Researcher: The target is a DUF306 domain-containing protein from Corynebacterium.

Target sequence: MRRALPAASLLVLTACAPAPSWQVVSVRADEDLPATKMSPARVRIDDHSFAGTTGCADISGVYDGDTDVTLSQVQVGDPGDCAGWARHTHDQLTELIVDGAALHLTRPADYELVLVDADGRTVRLMR

Starting binder: GIVTRTVGGLTAEYDKETKDLFINPEDPEEFSEKYGEEEAIKKIIKIWRELMEKIKKNPKFIDDEEEFKKVVLKILNQ

Modelled complex:
């Protein structure tokens, strides 16, 4: 009998939505700097890797861990003559997202991620 | 597809396939000056949370432009 088609079930699973894409809604890398305004910075996170844009440049890397994560292979493109609030966000984000960064991840909701380092500097992501 | 809504100086984009929501001020400097920098971020986060909770309870909420806009404006006016 050729009617047992578990492949159809597999196709349904593989046709699901793309990996989540997160928007950076706030960054506070330094208590003496103003909080960042909203920007078009976005990061797609999939299976211990991340890639996206700071609003000024490409950014990518990998992480190890689940709740306490360590970043590595962080790459940031050339922001060029990017300026204004997008550049402010880029500068603060790239100060926190560096090789060897250790971050504590919390999930206030399934659409909200908060990354905090040992100094209390934060990145908030939403989807 | 992507549903785009503009209201109260904010543009919201909801991707029905990924279920991702994105919210951006049309003019970030103007929006921050109107509400204050910290308060502007708090309002956007509150709007984000409210919209996502309503969409989770009723996916068709995203198609109701009038109710969507009422939710955003209510929070902006708080």
């Amino acid at each position: 009998m050729r009617r047992a088609l578990p492949a159809a079930s597999l196709l349904v699973l593989t046709a699901c939505a793309p990996a989540p894409s997160w928007q950076v809604v706030s960054v506070r890398a330094d208590e003496d700097l103003p909080a960042t305004k909203m920007s078009p910075a976005r990061v797609r996170i999939d299976d211990h890797s991340f890639a996206g844009t700071t609003g000024c440049a490409d950014i990518s890397g990998v992480y190890d861990g689940d709740t306490d994560v360590t970043l590595s292979q962080v790459q940031v493109g050339d922001p060029g003559d990017c300026a204004g609030w997008a550049r402010h966000t880029h500068d603060q984000l790239t100060e926190l997202i560096v090789d060897g960064a250790a971050l504590h991840l919390t999930r206030p909701a399934d659409y909200e991620l908060v990354l905090v380092d040992a100094d209390g500097r934060t990145v908030r992501l939403m989807r | 597809g992507i549903v785009t809504r503009t209201v109260g100086g904010l543009t919201a984009e909801y991707d029905k396939e990924t279920k991702d929501l994105f919210i951006n001020p049309e003019d970030p400097e103007e929006f921050s000056e109107k509400y204050g920098e910290e308060e502007a971020i708090k309002k956007i986060i509150k709007i984000w949370r409210e919209l996502m909770e309503k969409i989770k309870k009723n996916p068709k909420f995203i198609d109701d432009e009038e109710e969507f806009k009422k939710v955003v404006l209510k929070i902006l006016n708080q």

Modeller: All structures and outcomes here are computed predictions, not laboratory measurements.

Researcher: What does E37P+I41L do? Both binder residues sit in helix 2, with E37 grazing target P34, A35 and K37, and I41 grazing V25, S26, A35 and T36.

Modeller: Computed binding goes down, so the starting binder remains our template. No reliable bound structure emerges, leaving no contacts to show which change is responsible.

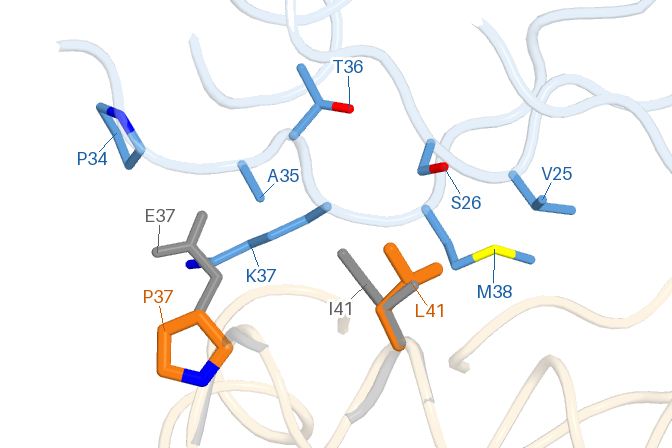
E37P+I41L overlaid on the template's pose, with old side chains gray, new ones orange and target residues, including V25, A35 and K37, blue. In every panel, a dashed line is a polar contact in that particular model; only those that persist from model to model count as bonds in the text.

Researcher: And D20S+W48K? In binder strand 3, D20 forms a salt bridge with target R127. In helix 2, W48 lies against target Q23, V25, M126 and R127, hydrogen-bonding to R127's backbone.

Modeller: Computed binding goes up sharply, and this becomes the template. S20 rests on target S21 and bonds to its backbone, while K48 hydrogen-bonds to target Q23 and still touches V25 and M126. Binder K19 and M52 also gain contacts with target R127. The slimmer polar side chains may let the binder settle better, though neither earns the credit alone.

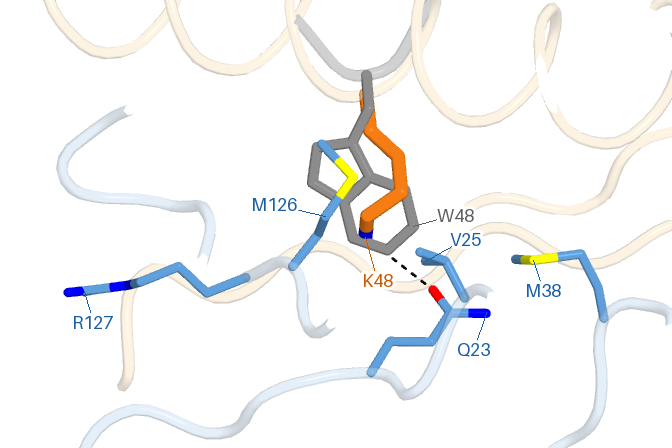
W48K beside target Q23, V25, M126 and R127.

Researcher: What about T18E+K48F? Binder loop residue T18 touches target P18 and makes a backbone hydrogen bond to R127, and K48 has that bond to Q23.

Modeller: There is a large drop in computed binding. E18 gains a salt bridge to target R44, and F48 covers target V25, M126 and R127. But phenylalanine cannot replace the bond to Q23, and binder K19 and S20 lose their hydrogen bonds too. Those losses probably outweigh the gains.

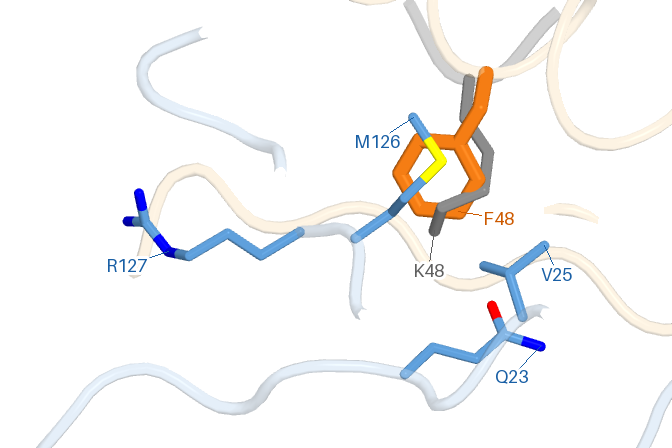
K48F with target Q23, V25, M126 and R127.

Researcher: Consider I45L+E53W in helix 2. I45 nestles against target V25, R124 and M126, while E53 touches and hydrogen-bonds to target Y111.

Modeller: Computed binding goes far down, with no dependable placement of the binder. Leucine's different branching may fit poorly, or tryptophan may be too bulky; this pair cannot separate the two.

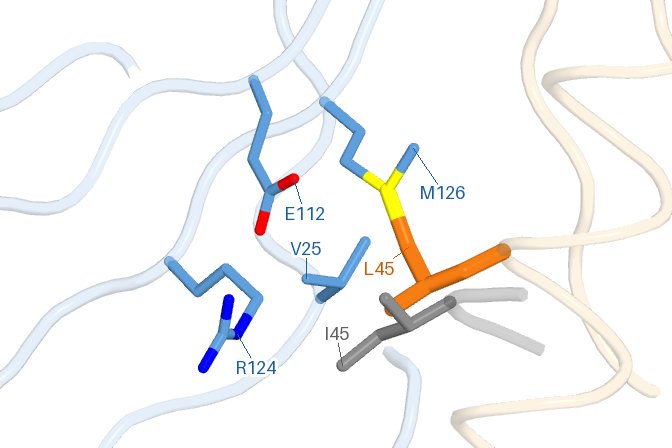
I45L near target V25, R124 and M126.

Researcher: How does L21M+N24L fare in strand 3? L21 only brushes target Q23, M126 and R127, and N24 hydrogen-bonds to Q23.

Modeller: It takes computed binding up, and both changes join the template. M21 stays peripheral, whereas L24 now meets target P40 and W85. Elsewhere, binder F22 reaches target P40, and binder E38 and I41 reach target P34 and K37, respectively. Nonpolar packing around P40 plausibly repays the lost hydrogen bond, though M21 may contribute.

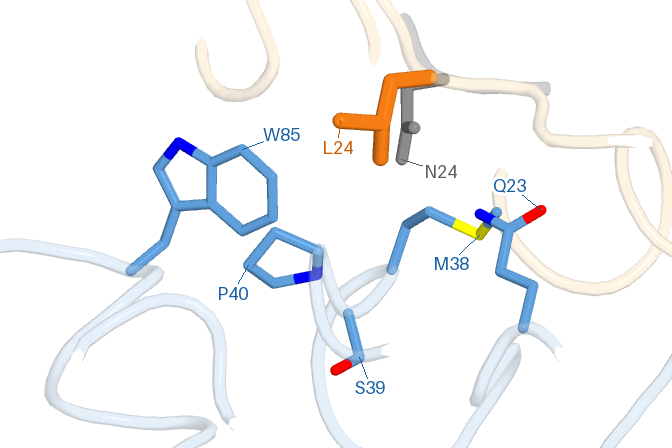
N24L among target Q23, P40 and W85.

Researcher: Then T18M+L24W? That replaces the threonine touching target P18 and R127, and the leucine against target P40 and W85.

Modeller: Computed binding falls steeply, and the binder has no convincing position. Tryptophan may overfill the space leucine occupies, but the loop change could also be responsible.

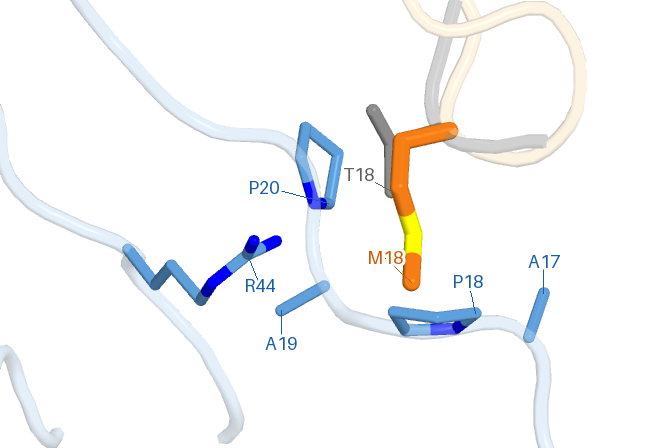
T18M overlaid on the template's pose near target P18, A19 and R44.

Researcher: What happens with F22D+L24I? Binder F22 lies across target Q23, P40 and R42, with L24 also on P40.

Modeller: Computed binding goes down heavily, again without a trustworthy complex. Trading a broad ring for a small charged group probably removes useful packing, although isoleucine's effect is not isolated.

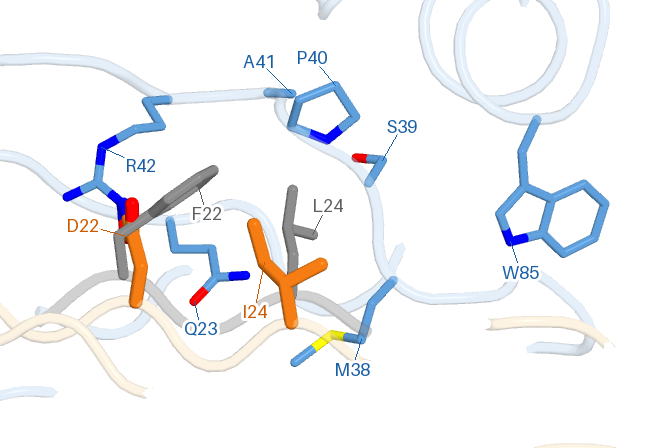
F22D+L24I with target Q23, P40, R42 and W85.

Researcher: And E38M+R49V in helix 2? E38 touches target P34. R49 leans on target Y111 and forms a salt bridge with E112, though near the like-charged R124.

Modeller: The loss in computed binding is large. M38 finds no lasting contact, V49 merely skims target Y111 and M126, and binder I41, I45 and K48 each lose a contact. Removing arginine's reach and charge may loosen the helix's hold.

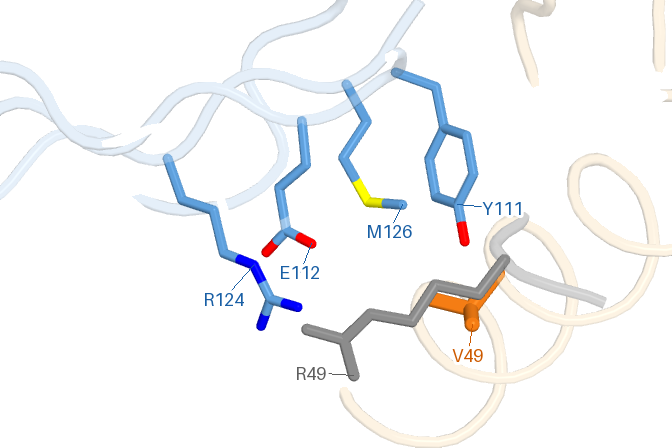
R49V facing target Y111, E112, R124 and M126.

Researcher: What of I44L+R49D? In helix 2, I44 rests on target M38, and R49 has its pairing with target E112.

Modeller: Computed binding goes down. L44 still meets M38. D49 hydrogen-bonds to target Y111 but puts a negative charge beside E112, so repulsion in place of attraction is the likelier cause.

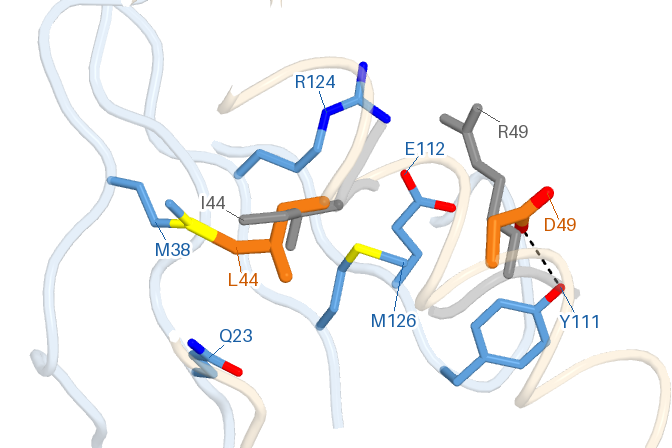
I44L+R49D with target M38, Y111 and E112.

Researcher: How about S20G+F22L? Binder S20 bonds to the backbone of target S21, and F22 spans target Q23, P40 and R42.

Modeller: This sends computed binding far down. G20 loses the bond, and L22 reaches only Q23. Leucine's hydrophobicity may not compensate for its smaller surface, and glycine may also make the strand too flexible.

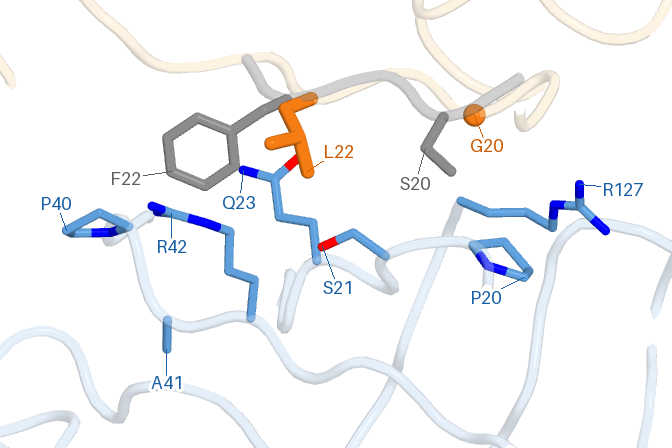
S20G+F22L alongside target S21, Q23, P40 and R42.

Researcher: Take E38D+I45L. Binder E38 contacts target P34, and I45 sits on target V25, R124 and M126.

Modeller: Computed binding declines. The shorter D38 makes no stable contact, and L45 keeps only V25. Both changes preserve chemical character, which suggests that length and branching matter here.

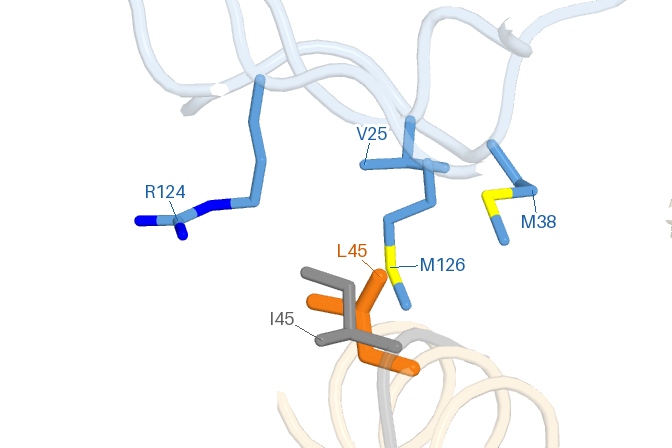
I45L beside target V25, M38, R124 and M126.

Researcher: What does S20E+R49E give? It replaces the binder's partners for target S21 and E112.

Modeller: Computed binding drops a long way, and the binder shifts. E20 keeps the bond to S21 and adds a salt bridge to target R44, but E49 has no steady partner, and binder T18 and K19 lose their backbone bonds to target R127. As with aspartate, an acid at 49 seems ill suited to E112.

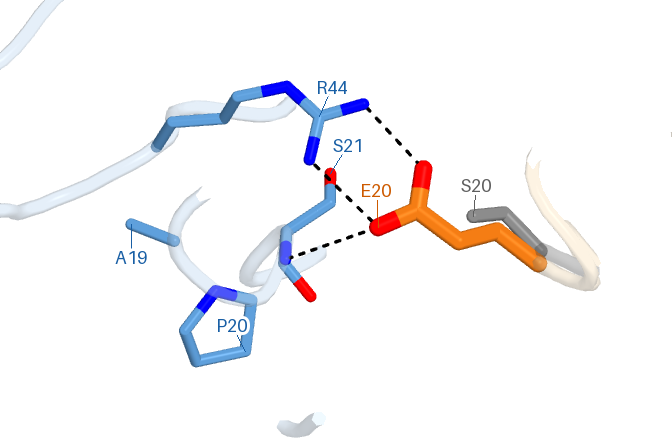
S20E near target S21 and R44, with the old binder overlaid on the new pose.

Researcher: And P25L+I45F? P25, in binder strand 3, touches target M38, while I45 occupies the target patch around V25 and M126.

Modeller: Computed binding goes down markedly, and no clear bound arrangement is predicted. Phenylalanine could crowd that patch, or losing proline could alter the strand's shape.

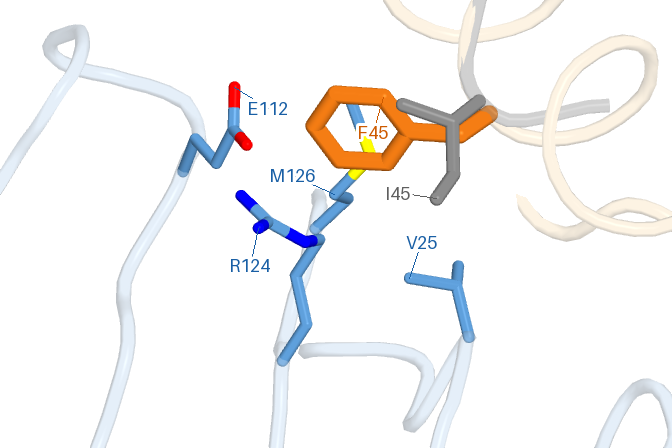
I45F overlaid on the template's pose by target V25, R124 and M126.

Researcher: What about F22T+I23Y? F22 covers target Q23, P40 and R42, and its strand neighbour I23 makes a backbone hydrogen bond to target Q23.

Modeller: Computed binding is much lower. Y23 preserves the backbone bond, but T22 hardly reaches Q23 or R42. Each replacement of F22 points toward a need for its ring, although each comes with a second change.

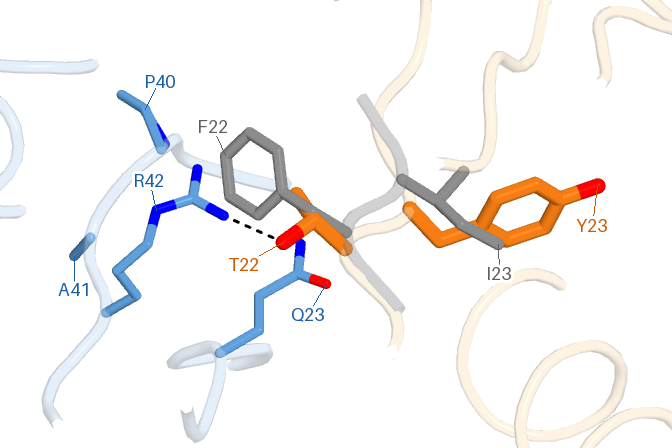
F22T+I23Y against target Q23, P40 and R42.

Researcher: How does E17L+I44L do? Binder loop residue E17 grazes target P18, and I44 touches target M38.

Modeller: Computed binding is essentially unchanged, so the template stays. L17 only brushes target C16, and L44 keeps M38. Leucine appears tolerated at 44, which supports blaming R49D for the earlier decline.

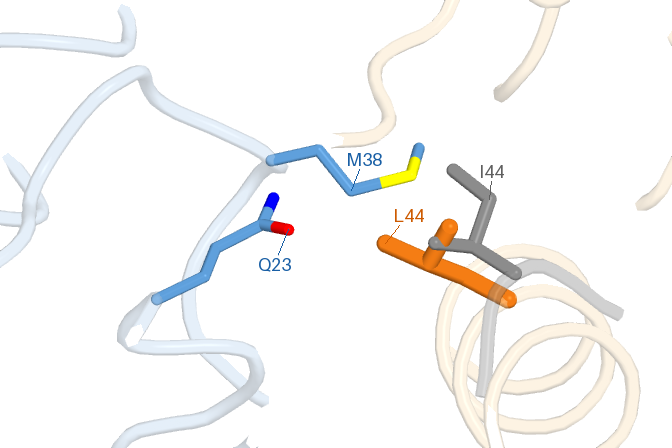
I44L next to target Q23 and M38.

Researcher: And I41F+E53V? Binder I41 now lies against target A35, K37 and M38, while E53 bonds to target Y111.

Modeller: Computed binding holds about level, and neither change is kept. F41 meets target V25, K37 and M38. V53 loses target Y111, but binder K56 comes against it. Gains and losses may cancel, and the E53 bond looks dispensable here.

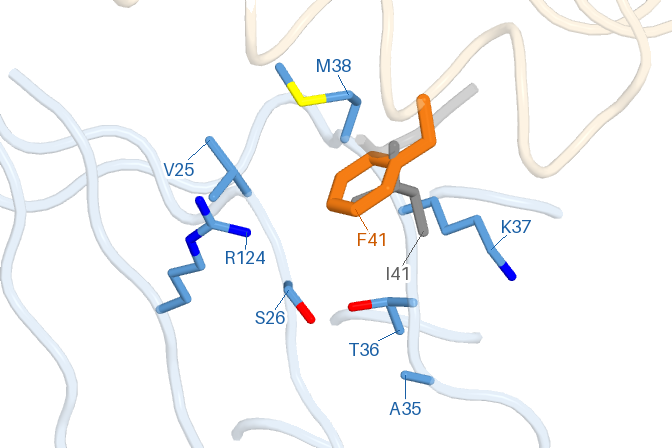
I41F among target V25, A35, K37 and M38.

Researcher: What comes of E37P+M52Q in helix 2? E37 now forms a salt bridge with target K37, and M52 rests on target Y111 and R127.

Modeller: Computed binding goes up, making this the template. P37 has no persistent contact, while Q52 stays on Y111 and adds a hydrogen bond to R127's backbone. Glutamine offers similar reach to methionine with a polar tip, which may explain the gain. Proline's role is unresolved, since it also appears in the unfavorable E37P+I41L.

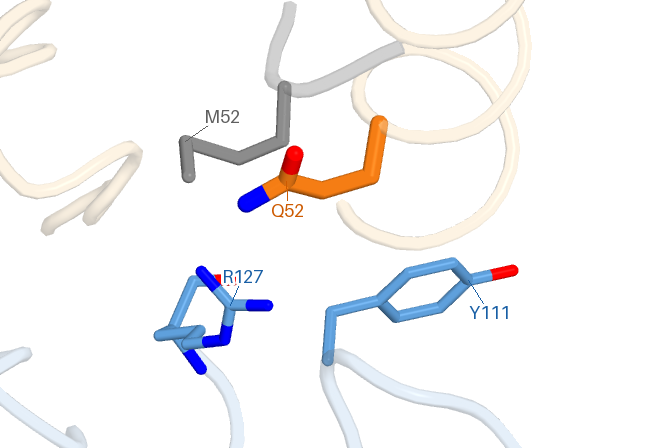
M52Q with target Y111 and R127.

Researcher: Which design is best overall?

Modeller: The one carrying D20S+L21M+N24L+E37P+W48K+M52Q, with a confidently modelled interface and computed binding far above the start: GIVTRTVGGLTAEYDKETKSMFILPEDPEEFSEKYGPEEAIKKIIKIKRELQEKIKKNPKFIDDEEEFKKVVLKILNQ

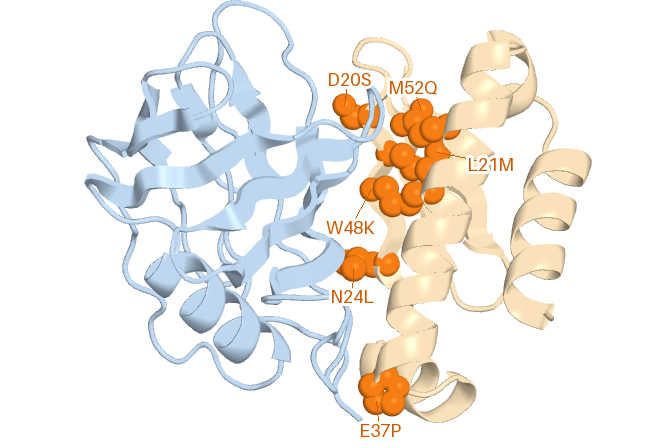
The whole final complex, with the target pale blue, the binder pale orange and side chains that differ from the start as orange spheres.

Researcher: So what does this target want from a binder?

Modeller: The predictions favor a strand and a helix working together, though paired changes make individual preferences inferences. On the binder strand, they favor a small hydrogen-bonding residue at 20 for target S21, an aromatic ring at 22 across target Q23, P40 and R42, and a backbone bond from 23 to Q23. Leucine at 24 and proline at 25 cover target M38 through P40.

On the helix, they favor nonpolar residues at 41 and 44 against target M38, with some freedom of shape, and isoleucine at 45 for target V25, R124 and M126. Long polar side chains complete the face: lysine at 48 for target Q23, arginine at 49 for target Y111 and E112, and glutamine at 52 for the backbone of target R127.

They argue against shrinking binder residue 22, placing aromatic bulk at 24, 45 or 48, changing the branching at 45, and making 49 short or acidic. A new salt bridge to target R44 does not appear to repay the loss of these central contacts.